Binder design against a DinB family protein

The site on this DinB family protein, from the Terrabacteria group, posed a problem of mixed chemistry. Arginines and histidines, which call for polar partners, lay among greasy side chains on its helices and loops, and a 92-residue minibinder had to accommodate both. Every structure and outcome here was computed, and none was measured in an assay.

Target sequence: MDLIDRLLEHDHWATTQVLETCRGLTDAQLDQEFDIGHRTLRNTLEHMIFNIEAWGAMMAGQRPNMDRSDRSLDGLIARHERAHAAFAAVARQARDEGRLDDTYRDHFGLSTTLGGTILHVPYHNVEHRGEALHILQRLGVPDLPEIDPLLWEHETQHDGAPR

Starting binder: MKFLEEYSADIELKVDGDKILDVLLNVKVYEDEDGYEVYVAMVIFVADGHELSEKDREQIKEQFRQKLIDEGKKPFGAKSGPRIVIIVKKEN

Folding the sequences together gives this model.
């Protein structure tokens, strides 16, 4: 398992932890407004997942294929699984083919590397998971998940020794 | 500015000849301090790997502006660039 595998697997696990924490929330809680980025938890989650979908498709030279009108939590959970699977497949293929320094033109018209995009998406998700966890705290949700990468490695990897 | 919503919009870009290319926009909508709606659109996909010229970007802006008019909005300011920015008047 190299660094790209760790980034992808932690990103998937961490976002899943946040989404699962949201399962008990009402629509009123998901849509409650805060003075934070995208204003609501639902907006923040949709934005995160859309970003995975968009950059994954851009690296593949394909049109993003998702239904953004379904903003239900179950819909977002399903979109996240598909978005991660597609992004991870493209990212691993680029690594395996030695194409991390290959460039393409991004949506700003700038030359962007595949490796830079593979770094960008997990980092972008770290930022928005932080915003989501802050909203969850403000909503009074108990037992918020701990989602740091070293905790992920300790709890999920086969060869991890108990400490 | 206050974030209002984010969504995707389709554009049919006409290029030389009779060729039509799919273009997909991501749109963020904000409310400014005066209550005007500000639409910020970015191109996130262009079919066939087509590189957008300045003329293409102007066409995309005009098509998106027309979509807002068709929805009953009243745009009065617009600019092209990496991001399309359209400002919409509030109804009196």

The starting binder met the target mainly through its first three strands. Each candidate was made from the template, the best design so far, and compared with it. All replacements were in the binder.

1. Phe3Tyr + Asn26Asp + Val43Asp + Phe45Tyr spanned all three strands. Phe3 had rested against the target's His38, Arg39 and Asn43, and Asn26 against its Phe50, with a hydrogen bond to its Arg68. Val43 had grazed target His107, and Phe45 had covered target Gln62, Arg63 and Pro64. The set was computed to be strongly unfavorable. Asp26 formed a salt bridge with Arg68, and Tyr45 shifted toward target Phe50, Ala54 and Met58. However, binder Ile44 lost Phe50 and His107, and binder Met42 lost target Phe108, so the new contacts may have cost more hydrophobic packing than they repaid.

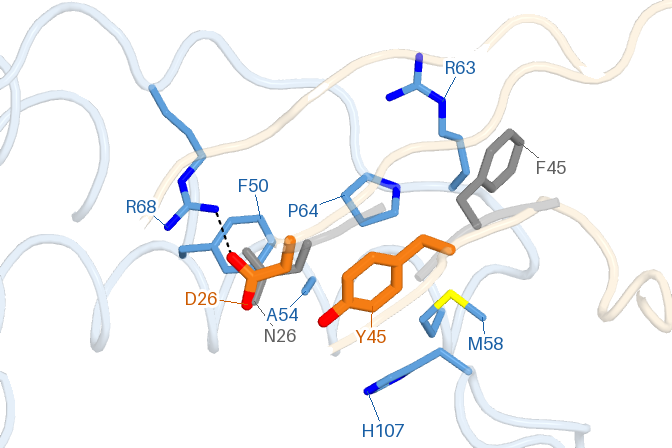
Phe45Tyr and Asn26Asp near target Phe50, Pro64 and Arg68, with old side chains gray, new ones orange and target residues blue. These views use one predicted model apiece and draw its polar contacts as dashes; only those that persist from model to model count as bonds in the text.

2. Glu6Tyr + Tyr7Trp + Leu24Phe + Pro82Leu added bulk. Glu6 had hydrogen-bonded to target His47 and paired with target Arg68, which Tyr7 brushed. Leu24 had lain against target Arg63 and Pro64, while Pro82, in a loop, skimmed target Phe108. By the model, this candidate was far less likely to bind. No reliable pose emerged, perhaps partly because tyrosine could not supply glutamate's charge.

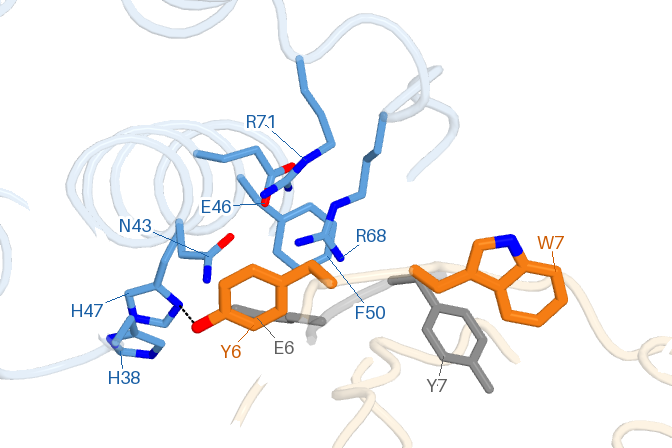
Glu6Tyr and Tyr7Trp near target Glu46, His47 and Arg68.

3. Ser8Ala + Asn26Asp + Pro82Tyr changed the residues hydrogen-bonded to target Arg68, along with the proline near target Phe108. The combination was expected to reduce affinity sharply. The binder could not be placed with confidence. Alanine lacks serine's hydroxyl, a plausible cost, although the other replacements could equally have mattered.

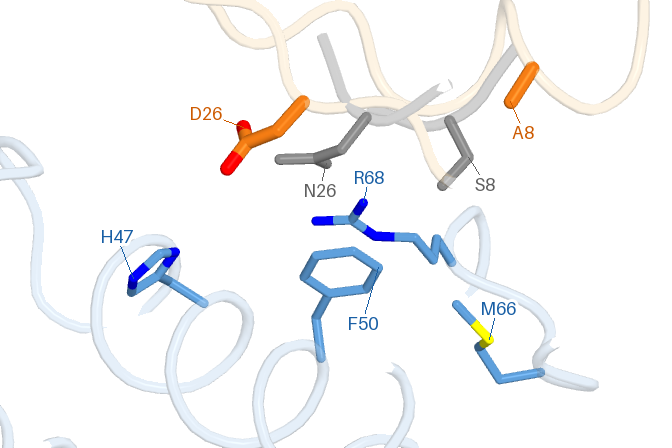
Asn26Asp and Ser8Ala, overlaid on the template's pose, near target Phe50 and Arg68.

4. Phe3Tyr + Met42Phe + Val43Pro + Phe45Glu mostly concerned the third strand. Met42 had touched target His107 and Phe108, Val43 had grazed His107, and Phe45 had covered target Gln62 to Pro64. The computed effect was very unfavorable. Tyr3 kept phenylalanine's partners, but Phe42 held only Phe108. Glu45 gave up Gln62 and gained a salt bridge with Arg63, which may have been a poor trade for a broad aromatic face.

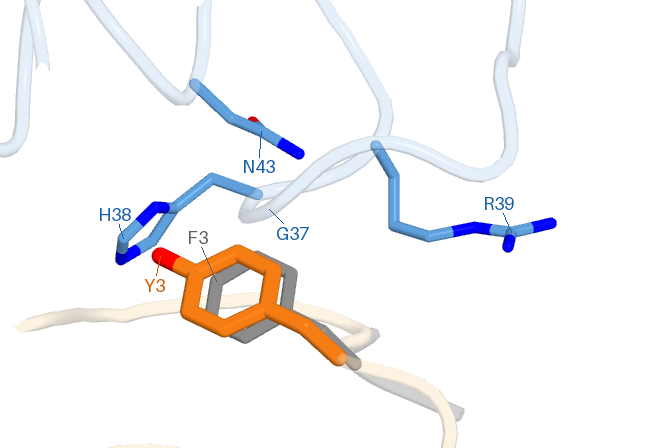
Phe3Tyr beside target His38, Arg39 and Asn43.

5. Phe3Trp + Glu6Asp + Phe45Val resized the ring against target His38 and Arg39, the acid paired with target Arg68, and the side chain over target Pro64. The model made binding much less likely and gave no dependable pose. Aspartate kept the charge with a shorter reach, and valine offered less surface, so poorer fit was a possible cause.

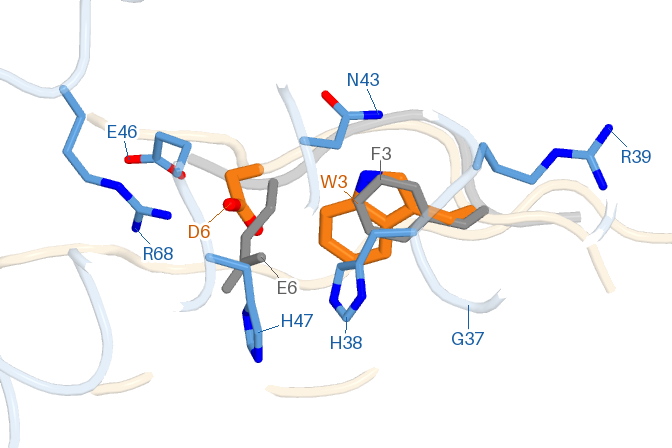
Phe3Trp and Glu6Asp, superposed on the template's pose, near target His38, Arg39, His47 and Arg68.

6. Phe3Tyr + Leu24Glu + Ile44Thr + Phe45Gly altered hydrophobic residues. Phe3 had met target His38, Leu24 and Phe45 had shared target Arg63 and Pro64, and Ile44 had leaned on target Phe50 and His107. A large loss of affinity was expected. The pose became uncertain, probably because so much nonpolar surface was removed, and glycine may also have loosened the strand.

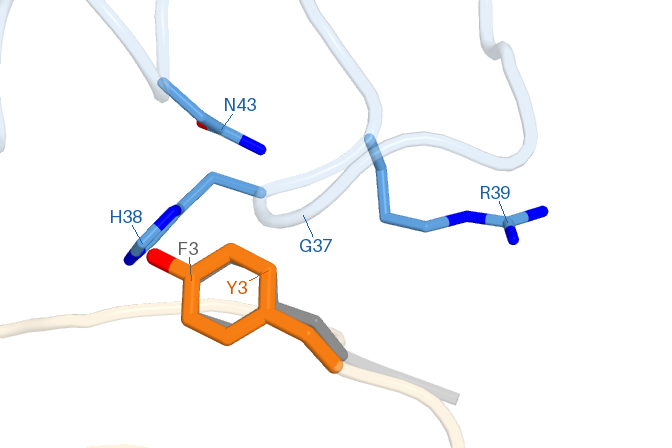
Phe3Tyr, laid onto the template's pose, beside target His38, Arg39 and Asn43.

7. Glu6Gln + Lys28Arg + Met42Gln + Ile44Asp involved the acid at target Arg68, a second-strand lysine that brushed target His38 and His47, and the residues against target His107. This was computed to be highly unfavorable. No convincing complex formed. Neutralizing Glu6 and putting a charge beside target Phe50 were both plausible penalties.

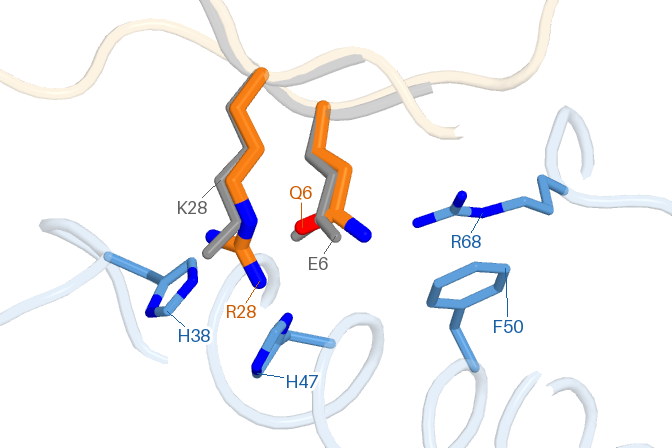
Glu6Gln and Lys28Arg, placed on the template's pose, near target His38, His47 and Arg68.

8. Glu6Val + Phe45Tyr + Glu51Asp changed the partners of target Arg68 and Pro64, and a loop glutamate that had formed a salt bridge with target Arg105. Binding became far less likely, by the model, and the placement was unreliable. Tyr45 had still docked in candidate 1, casting some suspicion on valine, which could make none of Glu6's polar bonds.

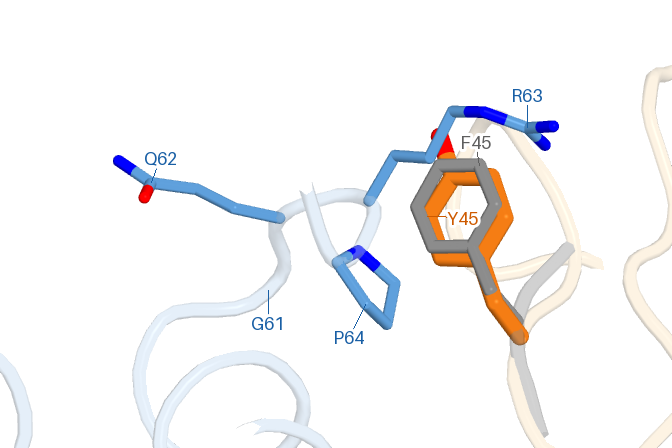
Phe45Tyr near target Gln62, Arg63 and Pro64.

9. Ala9Val + Arg57Tyr + Ile60Val + Ile87Phe fell in the first strand, the helix and the fifth strand, at positions with no persistent target contact. The set was expected to enhance affinity, and all four replacements were carried forward in a new template. The new residues made no lasting contact either, so the interface did not explain the gain. Better support for the fold was one possibility.

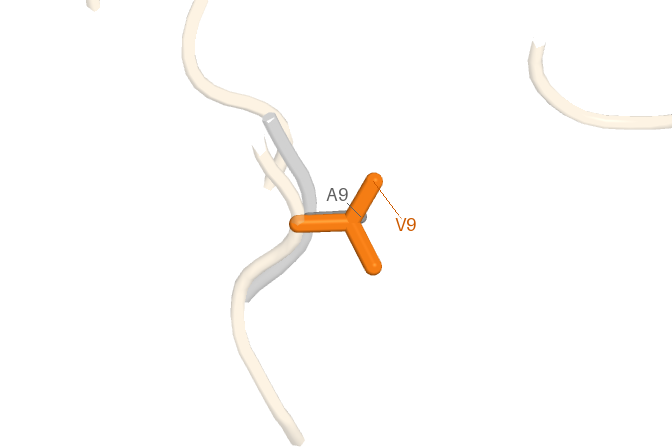
Ala9Val, with no target residue close enough to be drawn.

10. Glu6Lys + Leu24Phe + Val43Ala + Glu51Leu replaced the acids paired with target Arg68 and Arg105, the leucine on target Pro64, and the valine near target His107. The result was computed to be strongly unfavorable, without a trustworthy pose. Neither salt bridge remained chemically possible, and Lys6 would presumably have repelled Arg68.

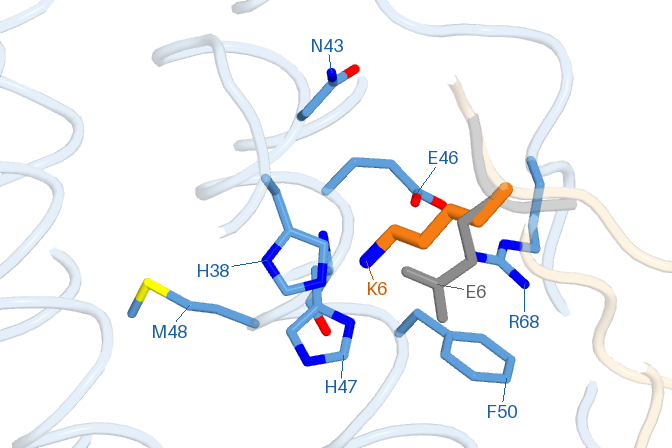
Glu6Lys, overlaid on the template's pose, near target Glu46, His47 and Arg68.

11. Phe3Tyr + Glu6Phe + Glu51Gln changed the ring against target Arg39 and the glutamates facing target Arg68 and Arg105. Affinity was expected to fall steeply. The model found no settled arrangement, consistent with these arginines needing acidic partners, though Tyr3 could have contributed.

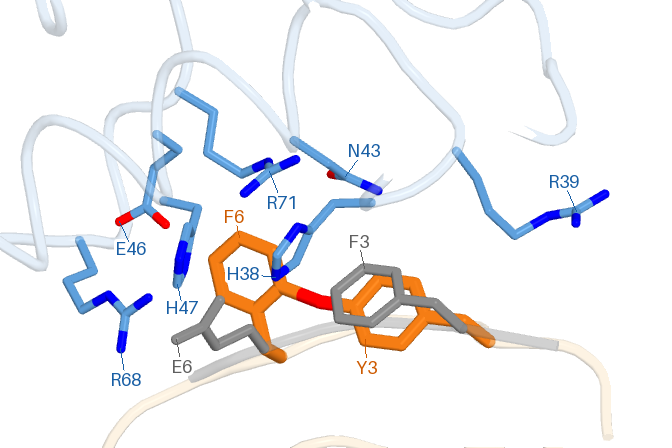
Glu6Phe and Phe3Tyr near target His38, Arg39, His47 and Arg68.

12. Phe3Tyr + Tyr7Val + Ile20Thr + Asn26Asp lay in the first two strands. Phe3 had met target His38, Arg39 and Asn43, and Tyr7 had brushed target Arg68. Ile20 had no regular partner, while Asn26 had touched target Phe50 and Arg68. This candidate was much less likely to bind, by the model. Yet the contacts persisted, and Asp26 made a salt bridge with Arg68, leaving the loss unexplained. Shedding water from a charge beside Phe50 may have been costly, which would fit all three Asn26Asp candidates.

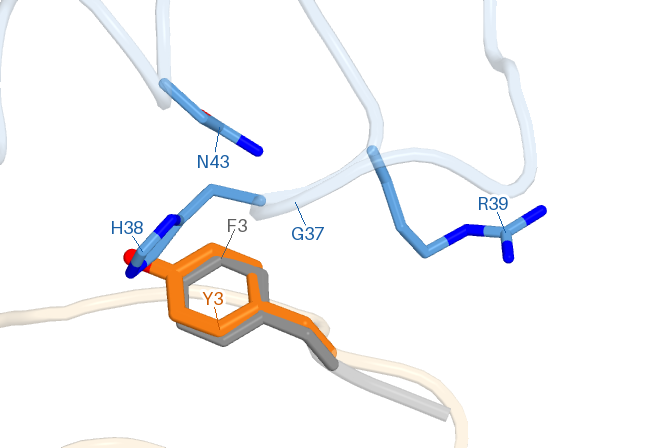
Phe3Tyr with target Gly37, His38, Arg39 and Asn43.

13. Phe3Tyr + Glu6Ala + Leu24Glu + Lys28Arg altered residues that had faced the target's Arg39, Arg68, Pro64 and His38, respectively. The computation was heavily unfavorable and yielded no secure pose. Alanine could not bond to Arg68, and glutamate probably suited Pro64's nonpolar ring less than leucine had.

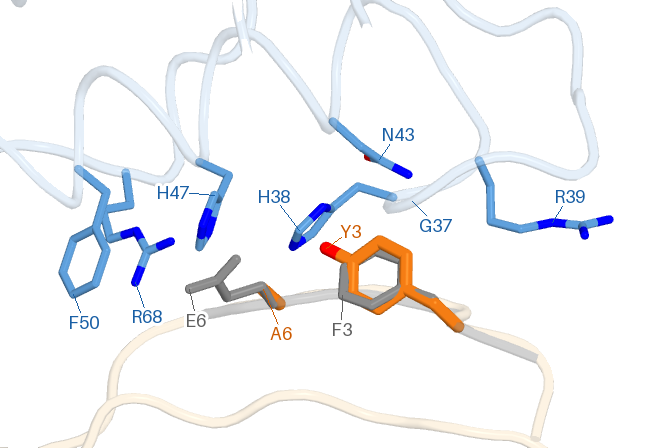
Phe3Tyr and Glu6Ala, set on the template's pose, near target His38, His47 and Arg68.

14. Phe3Leu + Asp10Tyr + Lys28Leu + Glu51Asp changed the ring on target His38, Arg39 and Asn43, the acids paired with target Arg63 and Arg105, and the lysine skirting target His47. It was expected to reduce affinity greatly. Asp51 kept its salt bridge, but Leu3 missed Asn43 and Leu28 made no stable contact. Tyr10 lay against Arg63 and hydrogen-bonded to the backbone of target Pro64. Arg63 paired with binder Asp22 instead and left binder Leu24, while binder Met42 lost target His107. Thinner packing may have outweighed the new bonds.

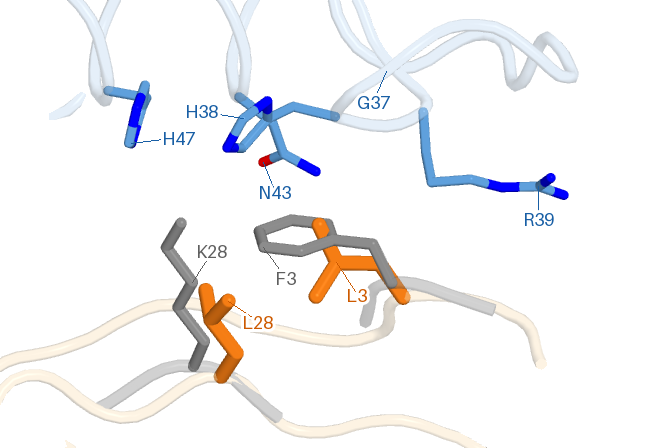
Phe3Leu and Lys28Leu near target His38, Arg39, Asn43 and His47.

15. Val43Pro + Gln63Leu + Pro82Asn involved a valine grazing target His107, a helix residue without lasting target contact, and a proline now resting on target Phe108. The computed effect was roughly neutral, and the template stayed. Pro43 still grazed His107, Leu63 gained no partner, and Asn82 only skimmed Phe108, suggesting that close packing there was dispensable.

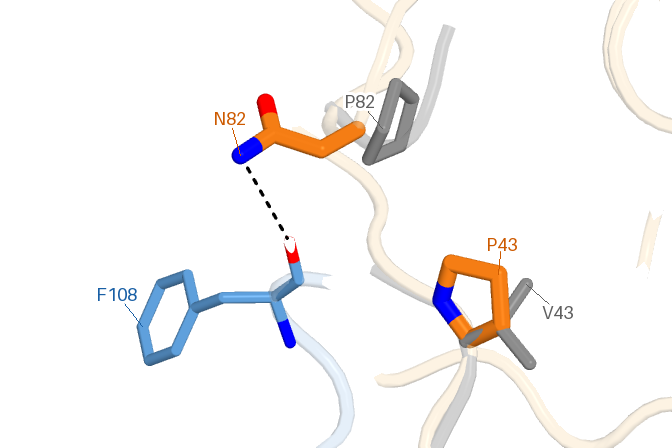
Pro82Asn and Val43Pro with target Phe108.

16. Phe3Leu + Glu6Gln + Ser8Gly altered the first strand, where Phe3 had covered target Arg39 and the other two had held target Arg68. By the model, binding was far less likely, with no credible pose. Glutamine kept glutamate's size without its charge, and glycine had no hydroxyl, so the hold on Arg68 had probably weakened.

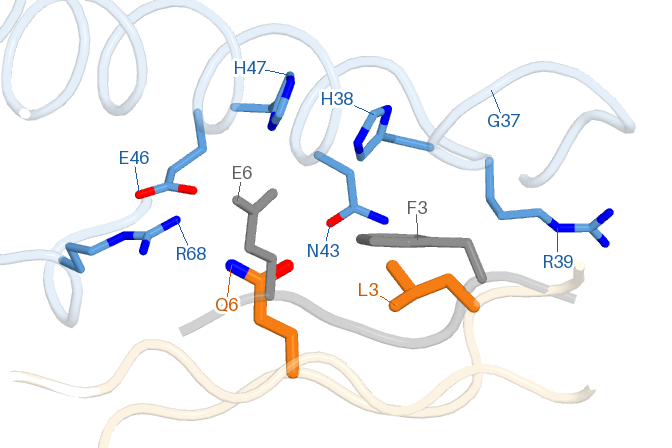
Glu6Gln and Phe3Leu, superposed on the template's pose, near target Arg39, His47 and Arg68.

17. Leu24Ile + Phe45Gln + Glu51Leu + Pro82Gly changed the pair over target Arg63 and Pro64, the acid at target Arg105, and the proline on target Phe108. These were computed to be very unfavorable, and the binder's position was unresolved. Losing the aromatic ring or the salt bridge could have been responsible.

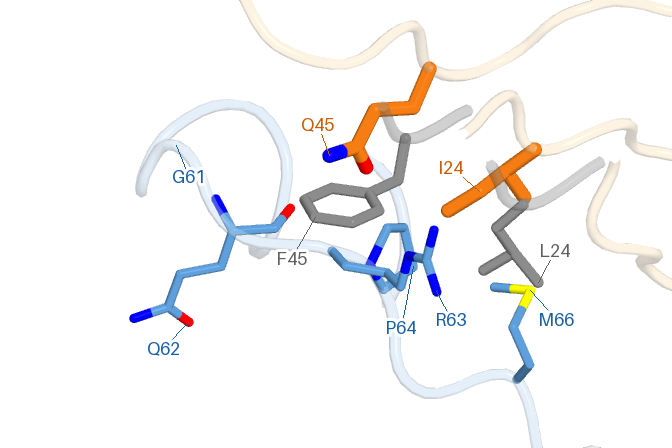
Phe45Gln and Leu24Ile near target Gln62, Arg63 and Pro64.

18. Lys28Glu + Val29Ala + Val43Pro lay in the second and third strands. Lys28 had brushed target His38 and His47, Val29 had no persistent partner, and Val43 had grazed target His107. The set was expected to enhance affinity, and all three were kept. Glu28 only skimmed His47, Pro43 still grazed His107, and binder Lys2 lost a salt bridge with target Glu33, so contacts did not explain the gain. Negative charge may have suited this arginine-rich site, but no replacement was tested alone.

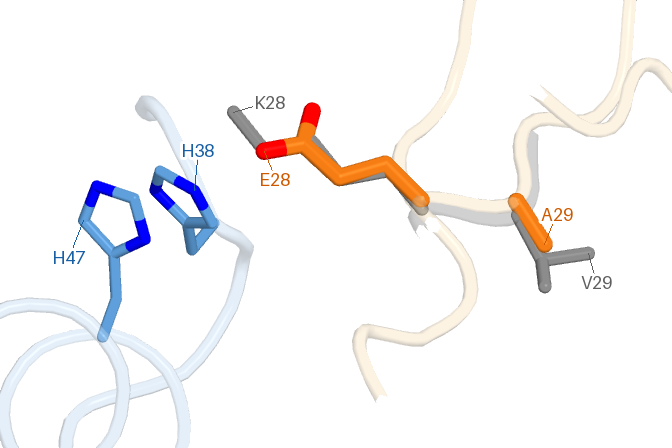
Lys28Glu and Val29Ala near target His38 and His47.

Candidate 18 was the best design overall. It carried Ala9Val + Lys28Glu + Val29Ala + Val43Pro + Arg57Tyr + Ile60Val + Ile87Phe, had a confidently modelled interface, and was predicted to bind better than the start.

Final binder: MKFLEEYSVDIELKVDGDKILDVLLNVEAYEDEDGYEVYVAMPIFVADGHELSEKDYEQVKEQFRQKLIDEGKKPFGAKSGPRIVIFVKKEN

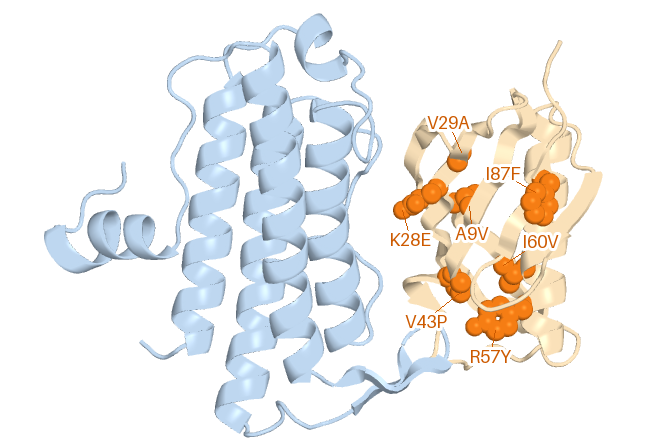
The final complex, with the target pale blue, the binder pale orange and side chains that differ from the start as orange spheres.

The predictions favored polar partners for the target's arginines. Binder Glu6, Ser8 and a neutral Asn26 surrounded target Arg68, with Glu6 also bonding to target His47, and binder Asp10 paired with target Arg63. Every candidate that replaced Glu6 lost its reliable pose. Candidates that changed binder Glu51 also fared badly, although its bridge to target Arg105 was not among the final contacts.

They also favored hydrophobic cover: binder Phe3 on target His38, Arg39 and Asn43, Leu24 and Phe45 around target Arg63 and Pro64, Ile44 on target Phe50 and His107, and Met42 on target Phe108. Because replacements always came in groups, each preference remained an inference. The predictions argued against resizing these side chains, making them polar, or trading their packing for a new salt bridge. The predicted gains came from keeping this core and varying positions that touched the target lightly or not at all.